# Reading a minibinder interface on a Streptomyces primase/polymerase

A tryptophan on a β-strand is the landmark of this site, which otherwise consists largely of proline-rich loops. The target is the DNA primase/polymerase bifunctional N-terminal domain-containing protein from Streptomyces sp. SID3343, possibly just one domain of it. Every structure and effect described here was computed, and none rests on a binding measurement.

Target sequence: MFDLIPAYGRLPQPSPTQNPYAPRLVAAGETFDVVEVDELLGRAVLAVLRTRNVPIGPVLHDRRHRKIGFLIPPTPVNDIPPRDRRTSPRHHGQGAWITFPPPGQPNGGPLTWLIEPTTHHLTDLRRLRTAITEAAHTLTSRARPGVE

The starting 66-residue minibinder: HKHLSQIEMLELNIKDFQKELKKKKKKTKGKPTKKDRKKIKAMEELLEVMKDYLKWLKRQERRKRQ

Modelled complex:
């Protein structure tokens, strides 16, 4: 029987009682939320955050769906903005289940950590939203001459 | 050094998880709440991720032998 896996220590320790070779479900909304964007946008967001020296928390890479997920502090439902069609970020909070990769997973698997959870730091949501806007604008400007 | 391989452990994990998913579906078949339906969907997705990991691991083992 699989119990609900507790969130990584404060984030991101795996439970010692769980199979170390299997991915697992972790509930969002209590110790973390996730902001998910398309892979291309997510890589641009990382570049923006690094250029601006914003501390970056754990980052998931879902190669199966070509998505990148940023772990952020839990956000009250009333503070979650409606989805913006242009950027299409998806905010996963209370009620959502997040698949975590196995601990120690080698790079290149179908689900990995781009930035492993090694501390209690999570990416600041406001800084993340600003970076998403900047990254999306940059990508649109580069593709603009009709190449798309 | 010898141990149960990642592949062997994952195969066992998939088998056990399939049983738990079947049990969960059976227990909620009559009156699934919205919360139950979300959990079952998440469990189904996890099972697919496990199967993809298994496929990926087997591919890596073949490459190492070649």
């Amino acid at each position: 029987m699989f119990d609900l896996i507790p969130a990584y220590g404060r984030l991101p320790q795996p439970s010692p009682t769980q199979n170390p070779y299997a991915p697992r479900l972790v509930a969002a909304g209590e110790t973390f939320d996730v902001v998910e964007v398309d892979e291309l946008l997510g890589r641009a967001v990382l570049a923006v955050l690094r250029t601006r020296n914003v501390p970056i928390g754990p980052v998931l890479h879902d190669r199966r769906h070509r998505k990148i997920g940023f772990l952020i502090p839990p956000t009250p439902v009333n503070d979650i903005p409606p989805r913006d069609r242009r950027t299409s970020p998806r905010h996963h909070g209370q009620g959502a289940w997040i698949t975590f990769p196995p601990p120690g997973q080698p790079n290149g698997g179908p689900l990995t950590w781009l930035i492993e959870p090694t501390t209690h730091h999570l990416t600041d949501l406001r800084r993340l939203r600003t970076a998403i806007t900047e990254a999306a604008h940059t990508l649109t400007s580069r593709a603009r001459p009709g190449v798309e | 050094h010898k141990h149960l391989s990642q592949i062997e452990m994952l195969e066992l994990n998939i088998k056990d998880f399939q049983k738990e998913l079947k049990k969960k579906k059976k227990k909620t078949k009559g009156k699934p709440t919205k919360k139950d339906r979300k959990k079952i969907k998440a469990m189904e997705e996890l099972l697919e991720v496990m199967k993809d990991y298994l496929k990926w691991l087997k591919r890596q083992e073949r490459r190492k032998r070649q």

The binder met the target with two helices. Each variant was built on, and compared with, the incumbent, meaning the leading design at that point. Substitutions always refer to the binder.

## 1. N13L+K38E

N13 on helix 1 lay against target N19 and A22, while K38 on helix 2 only grazed target G95 and W97. The pair was predicted to impair binding. Both new side chains kept the same neighbours. Leucine may suit the polar N19 poorly, but the simultaneous charge reversal left the cause open.

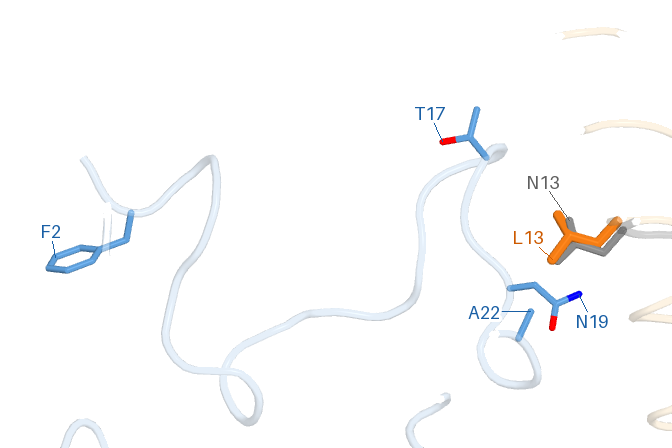
N13L beside target N19 and A22, with the old side chain in gray, the new one in orange and target residues in blue. These views use one predicted model apiece and draw its polar contacts as dashes; the text follows the consensus of the predictions, so the two can differ.

## 2. K38R+A42V

K38 sat at the fringe of target G95 and W97, and A42, a turn further along helix 2, rested on target L25 and W97. The predicted effect was strongly negative, and the binder could not be placed reliably. A branched valine may not fit where alanine's methyl group did, although the arginine could also have contributed.

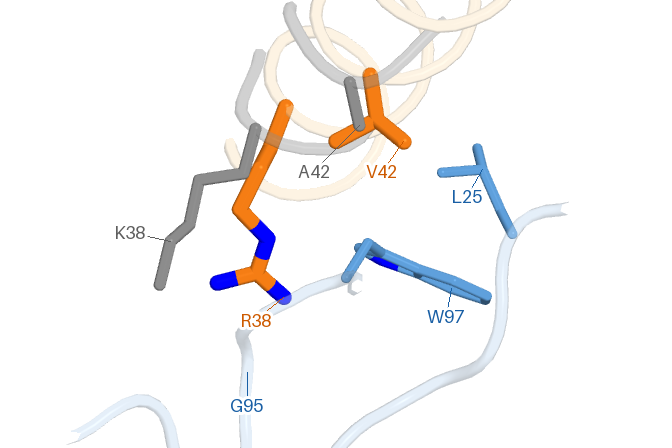
A42V and K38R with target L25, G95 and W97.

## 3. Q6K+K39L

Each original residue leaned on a target aromatic ring, Q6 of helix 1 on Y21 and K39 of helix 2 on W97. This variant was expected to enhance affinity and became the incumbent. Both contacts persisted, though binder Y53 lost its hold on target P23 and L111. Leucine plausibly gave the indole a better nonpolar partner, but its share cannot be separated from that of K6.

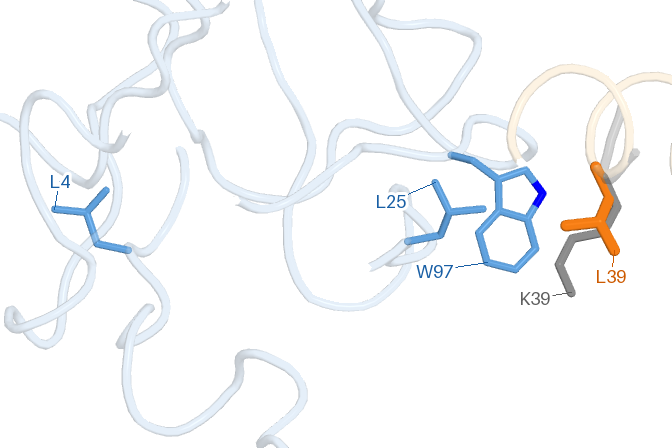
K39L with target L4, L25 and W97.

## 4. L10F+L39F+A42L

L10 touched target A22, L39 touched target W97, and A42 touched both W97 and L25. Enlarging all three was predicted to be very harmful. No trustworthy binding mode emerged. Crowding is a reasonable guess, particularly since position 42 had again been given more bulk.

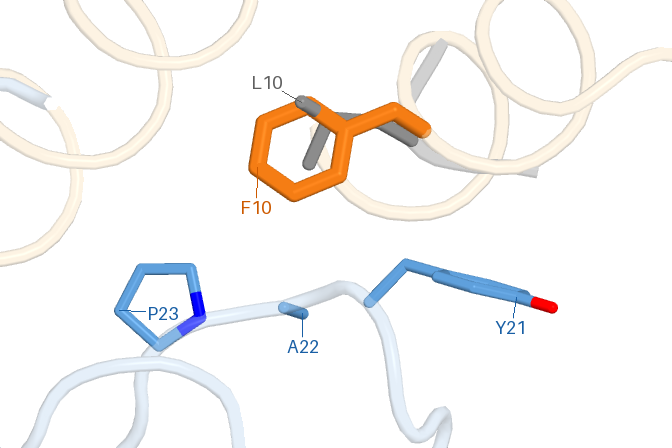
L10F, laid onto the earlier design's pose, with target Y21, A22 and P23.

## 5. L39M+A42G

Both positions faced target W97, and A42 also met target L25. The combination was expected to reduce affinity. M39 reached both target residues, but G42 hardly met either. Elsewhere, binder Y53 regained target L111 and binder V49 lost target R64. The cost may have come from methionine's flexibility, the missing methyl group or the two together.

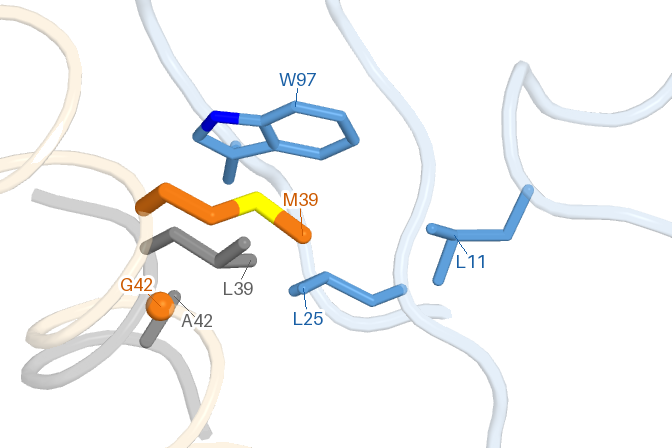
L39M and A42G with target L11, L25 and W97.

## 6. E45I+E48R

On helix 2, E45 formed a salt bridge with target R64, and E48 lay just within reach of that arginine. The predicted effect was negative. I45 merely brushed target T99, R48 stayed near R64, and binder V49 lost contact with R64. Removing two acids and adding a positive charge beside an arginine probably made the electrostatics less favorable.

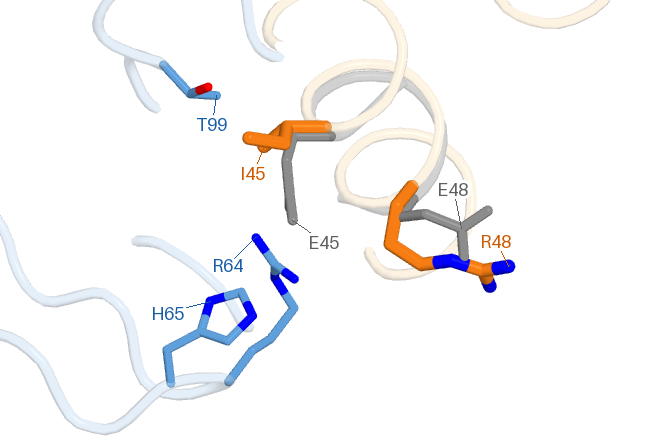
E45I and E48R with target R64, H65 and T99.

## 7. A42L+L46I

A42 rested on target L25 and W97, and L46, in the middle of helix 2, covered target P23, R24 and L25. Binding was predicted to be severely impaired, with no dependable placement of the binder. Every larger residue tried at 42 had now coincided with this result, suggesting a tight space. Isoleucine's branching near the backbone may have added to the problem.

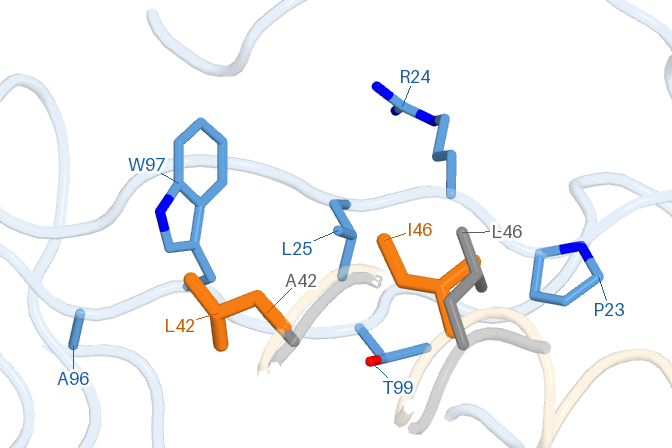
L46I and A42L, laid onto the earlier design's pose, with target P23, R24, L25 and W97.

## 8. K38R+M43F+V49I

K38 skimmed target G95 and W97, M43 skimmed target L25, and V49 sat among target P23, R64, T99 and L111. A large reduction in affinity was expected. R38 remained peripheral, F43 reached target P12 and Q13, and I49 kept valine's partners except L111. The contacts do not explain so large a drop, though extra bulk at 49 might have strained the fit.

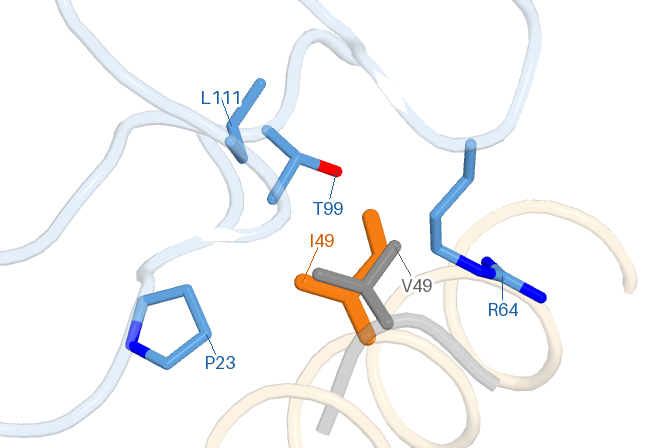
V49I with target P23, R64, T99 and L111.

## 9. K6M+M9Y+Y53D

K6 and M9 both touched target Y21, while Y53 on helix 2 lay against target P102, Q105 and P110. These substitutions were predicted to be highly harmful, and the complex had no reliable arrangement. Aspartate is the natural suspect, since it replaced a broad ring with a short, charged group among prolines, but it was not tested alone.

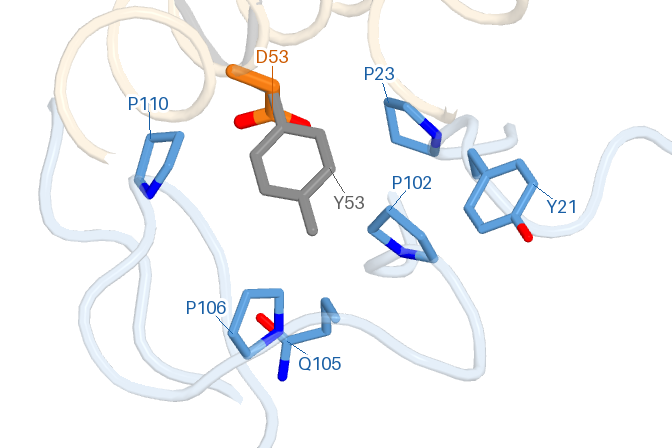
Y53D, laid onto the earlier design's pose, with target P23, P102, Q105 and P110.

## 10. E45W+L46G

E45 paired with target R64, and L46 spanned target P23, R24 and L25. The variant was predicted to impair binding greatly. Where the binder would sit was uncertain. Glycine removed a central hydrophobic side chain and may have weakened the helix, while tryptophan put a bulky ring in place of a salt bridge.

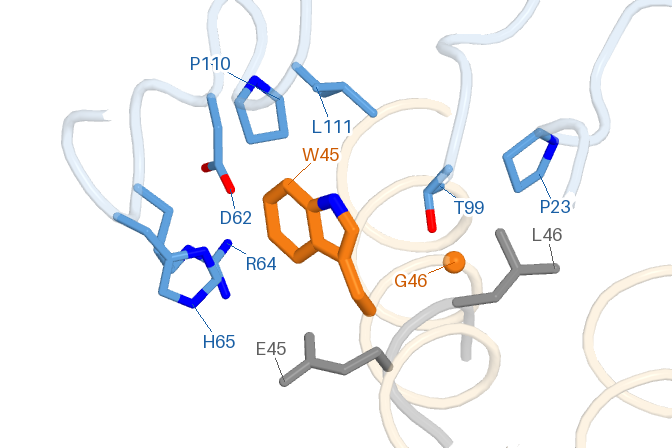
E45W and L46G with target P23, R64, H65 and T99.

## 11. V49A+W56F

V49 contacted target P23, R64, T99 and L111. Further along helix 2, W56 lay on the target loop at P106, G108, G109 and P110, hydrogen bonding to the G108 backbone. Shrinking both was predicted to improve binding, and both were carried forward.

A49 touched only P23, and F56 kept G108 through P110 without the hydrogen bond. Binder E45 lost its salt bridge and binder M9 left target Y21. However, binder Y53 recovered P23 and L111, including a hydrogen bond to the L111 backbone. Smaller neighbours may have let that ring settle more closely.

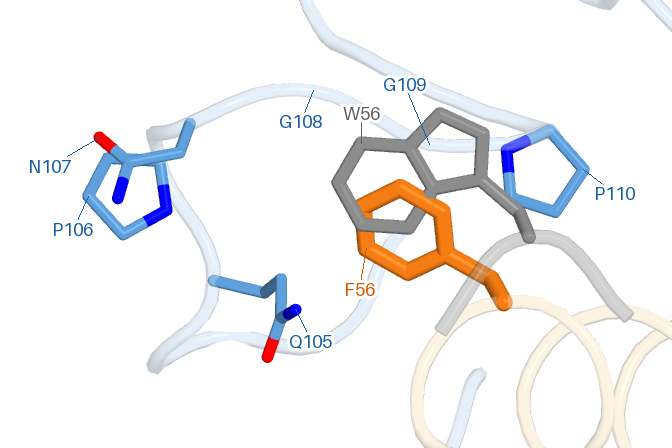
W56F with the target loop from Q105 to P110.

## 12. N13S+D52A+Y53F

N13 by now only grazed target P16, N19 and A22. D52 touched target P110 and formed a salt bridge with target R64. Y53 contacted target P23, P102, Q105, P110 and L111, with its hydrogen bond to the last. The predicted effect was positive, making this the new incumbent.

S13 hydrogen bonded to N19, A52 still touched R64 and P110, and F53 kept tyrosine's partners apart from Q105. Binder M9 returned to target Y21. The gain came despite losing the salt bridge and the L111 hydrogen bond, so nonpolar contact apparently sufficed there, though serine may have supplied the benefit.

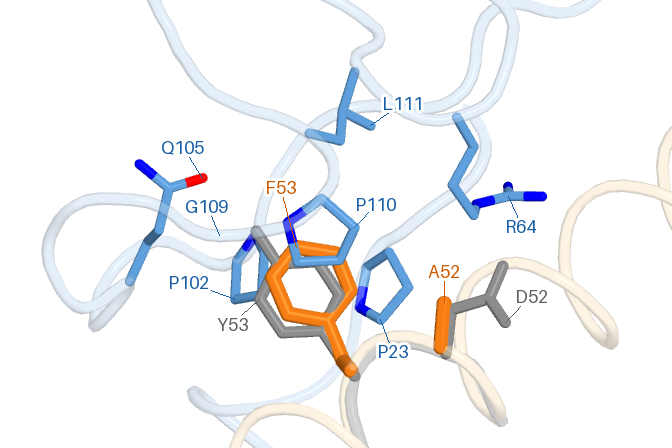
Y53F and D52A with target P23, R64, P102, P110 and L111.

## 13. K6R+L10P

On helix 1, K6 leaned on target Y21 and L10 on target A22. The pair was predicted to be harmful. R6 kept Y21, and the new proline touched Y21 instead of A22. Proline lacks the backbone NH that a helix needs, so local distortion is a likely explanation.

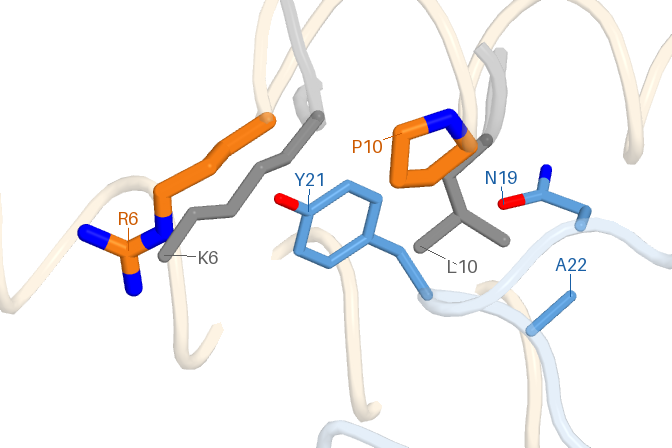
L10P and K6R with target N19, Y21 and A22.

## 14. E20V+M50N

E20 on helix 1 touched target P14, and M50 on helix 2 touched target P23. Affinity was expected to be reduced. V20 had no consistent partner, while N50 stayed on P23. A polar amide is probably a poorer match than methionine for a proline ring, and the lost contact at 20 may also have mattered.

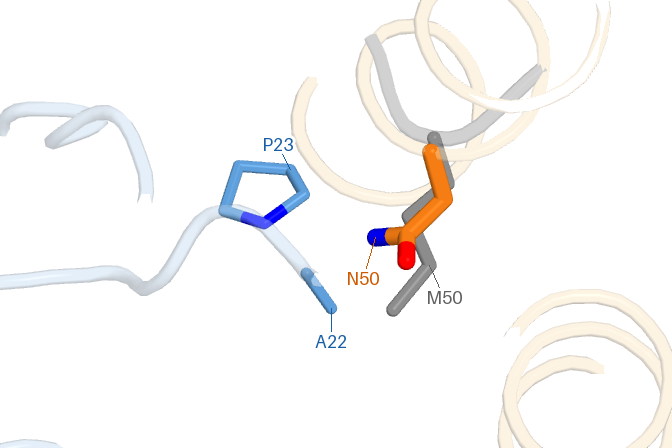
M50N with target A22 and P23.

## 15. L10M+A42G+L57F

L10 rested on target A22 and A42 on target L25 and W97, whereas L57, late in helix 2, scarcely reached target P106. Together the substitutions were predicted to be helpful, and all three entered the incumbent.

M10 touched target Y21 as well as A22, F57 also met Y21, and binder K38 settled against target G95. G42 again made only faint contact. Enclosing Y21 from both helices probably helped. Since A42G had also appeared in the unfavorable variant 5, glycine is best read as tolerated here.

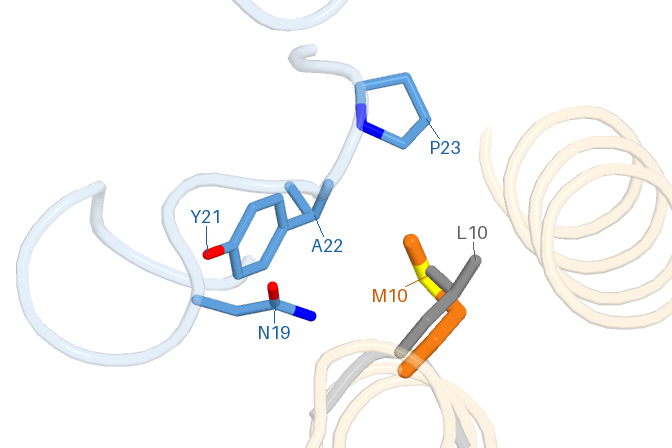
L10M with target N19, Y21, A22 and P23.

## 16. S13N+F57R

S13 touched target P14 and hydrogen bonded to target N19, and F57 lay against target Y21. This variant was predicted to impair binding. N13 only brushed N19 and target A22, and R57 was left at the edge of Y21. Binder M9 lost N19, and binder M10 lost A22. The small hydroxyl, the aromatic ring or both had apparently helped seat the binder on this loop.

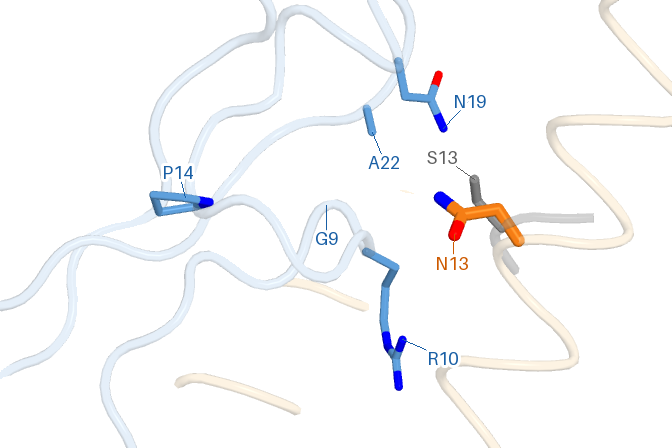
S13N with target P14, N19 and A22.

## 17. F17Y+E20L+F56Y

On helix 1, F17 contacted target P12 and Q13, and E20 touched P12. F56 covered target G108 through P110. The set was predicted to be harmless but offered no gain, so the incumbent stayed. Y17 shifted to target P14, L20 had no stable contact, and binder M9 picked up target P20. Y56 kept the same partners, suggesting room for a hydroxyl.

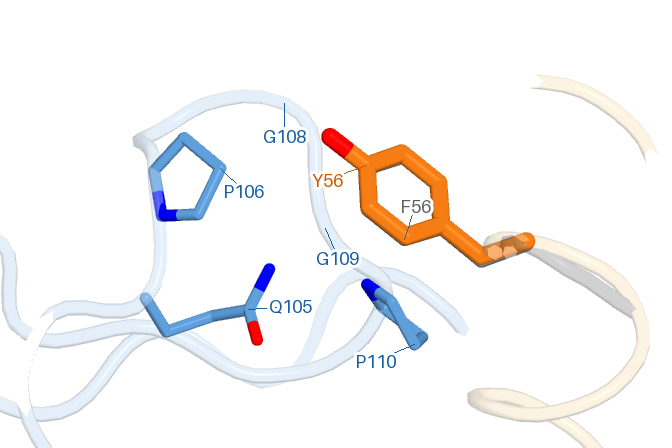
F56Y with target G108, G109 and P110.

## 18. M10Q+F17T+K38N

M10 lay on target Y21 and A22, F17 on target P12 and Q13, and K38 on target G95. The predicted effect was neutral, and none was retained. Q10 hydrogen bonded to target N19 and N38 to the G95 backbone, while T17 just skimmed target P14. The new polar interactions may have offset the lost packing.

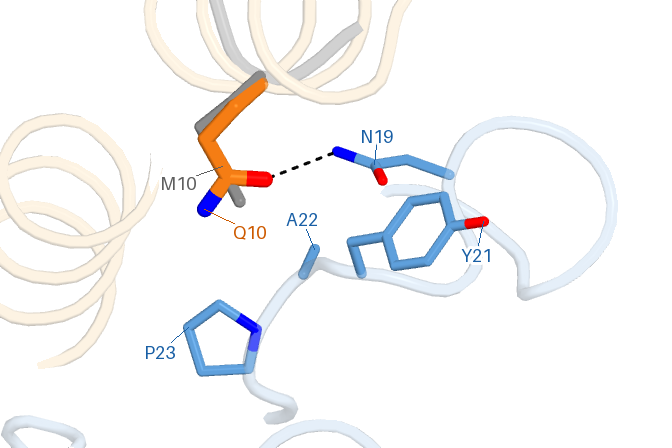
M10Q with target N19, Y21 and A22.

## 19. F56Q+Q60N

F56 covered target G108 through P110, and Q60, further along helix 2, was in marginal contact with target P106. Affinity was expected to stay about the same, leaving the incumbent in place. Q56 lightly touched phenylalanine's partners and target Q105, and N60 had no lasting contact. An aromatic ring at 56 therefore seemed dispensable in this background.

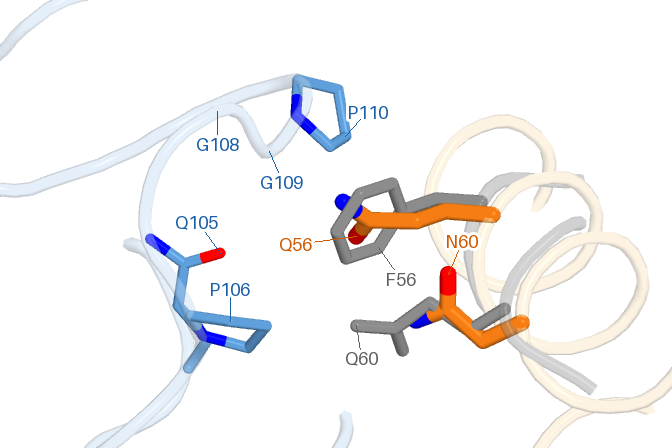
F56Q and Q60N with target Q105, P106, G108, G109 and P110.

## The resulting design

Variant 15 was the overall best, with a confidently modelled interface and far better predicted binding than the start. It carried Q6K+L10M+N13S+K39L+A42G+V49A+D52A+Y53F+W56F+L57F.

Final sequence: HKHLSKIEMMELSIKDFQKELKKKKKKTKGKPTKKDRKLIKGMEELLEAMKAFLKFFKRQERRKRQ

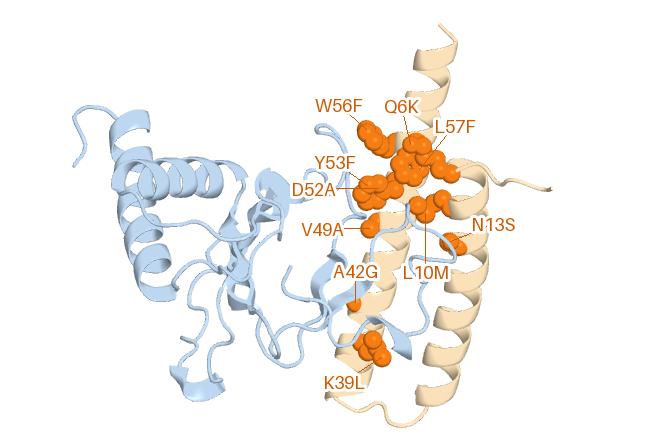
The final complex, with the target in pale blue, the binder in pale orange and side chains that differ from the start as orange spheres.

## What this target wants from a binder

Substitutions were always tested in groups, so preferences at single positions are inferences. The predictions favor a largely nonpolar helix 2, with leucine at 39 against target W97, leucine at 46 across target P23 to L25, methionine at 50 on P23, and an aromatic ring at 53 among target P23, P102, P110 and L111. Between these, they favor small residues: alanine or glycine at 42, and alanine at 49 and 52.

Around target Y21, the favored arrangement combines binder K6, M9, M10 and F57, with serine at 13 hydrogen bonding to target N19. Glutamine at 10 appeared acceptable too, and positions 17 and 56 accepted both aromatic and polar side chains. Salt bridges to target R64 did not appear essential.

The predictions argue most consistently against anything larger than alanine at 42. They also discourage replacing L46, enlarging 49, placing aspartate at 53 or proline at 10, and trading the acids near target R64 for nonpolar and basic residues.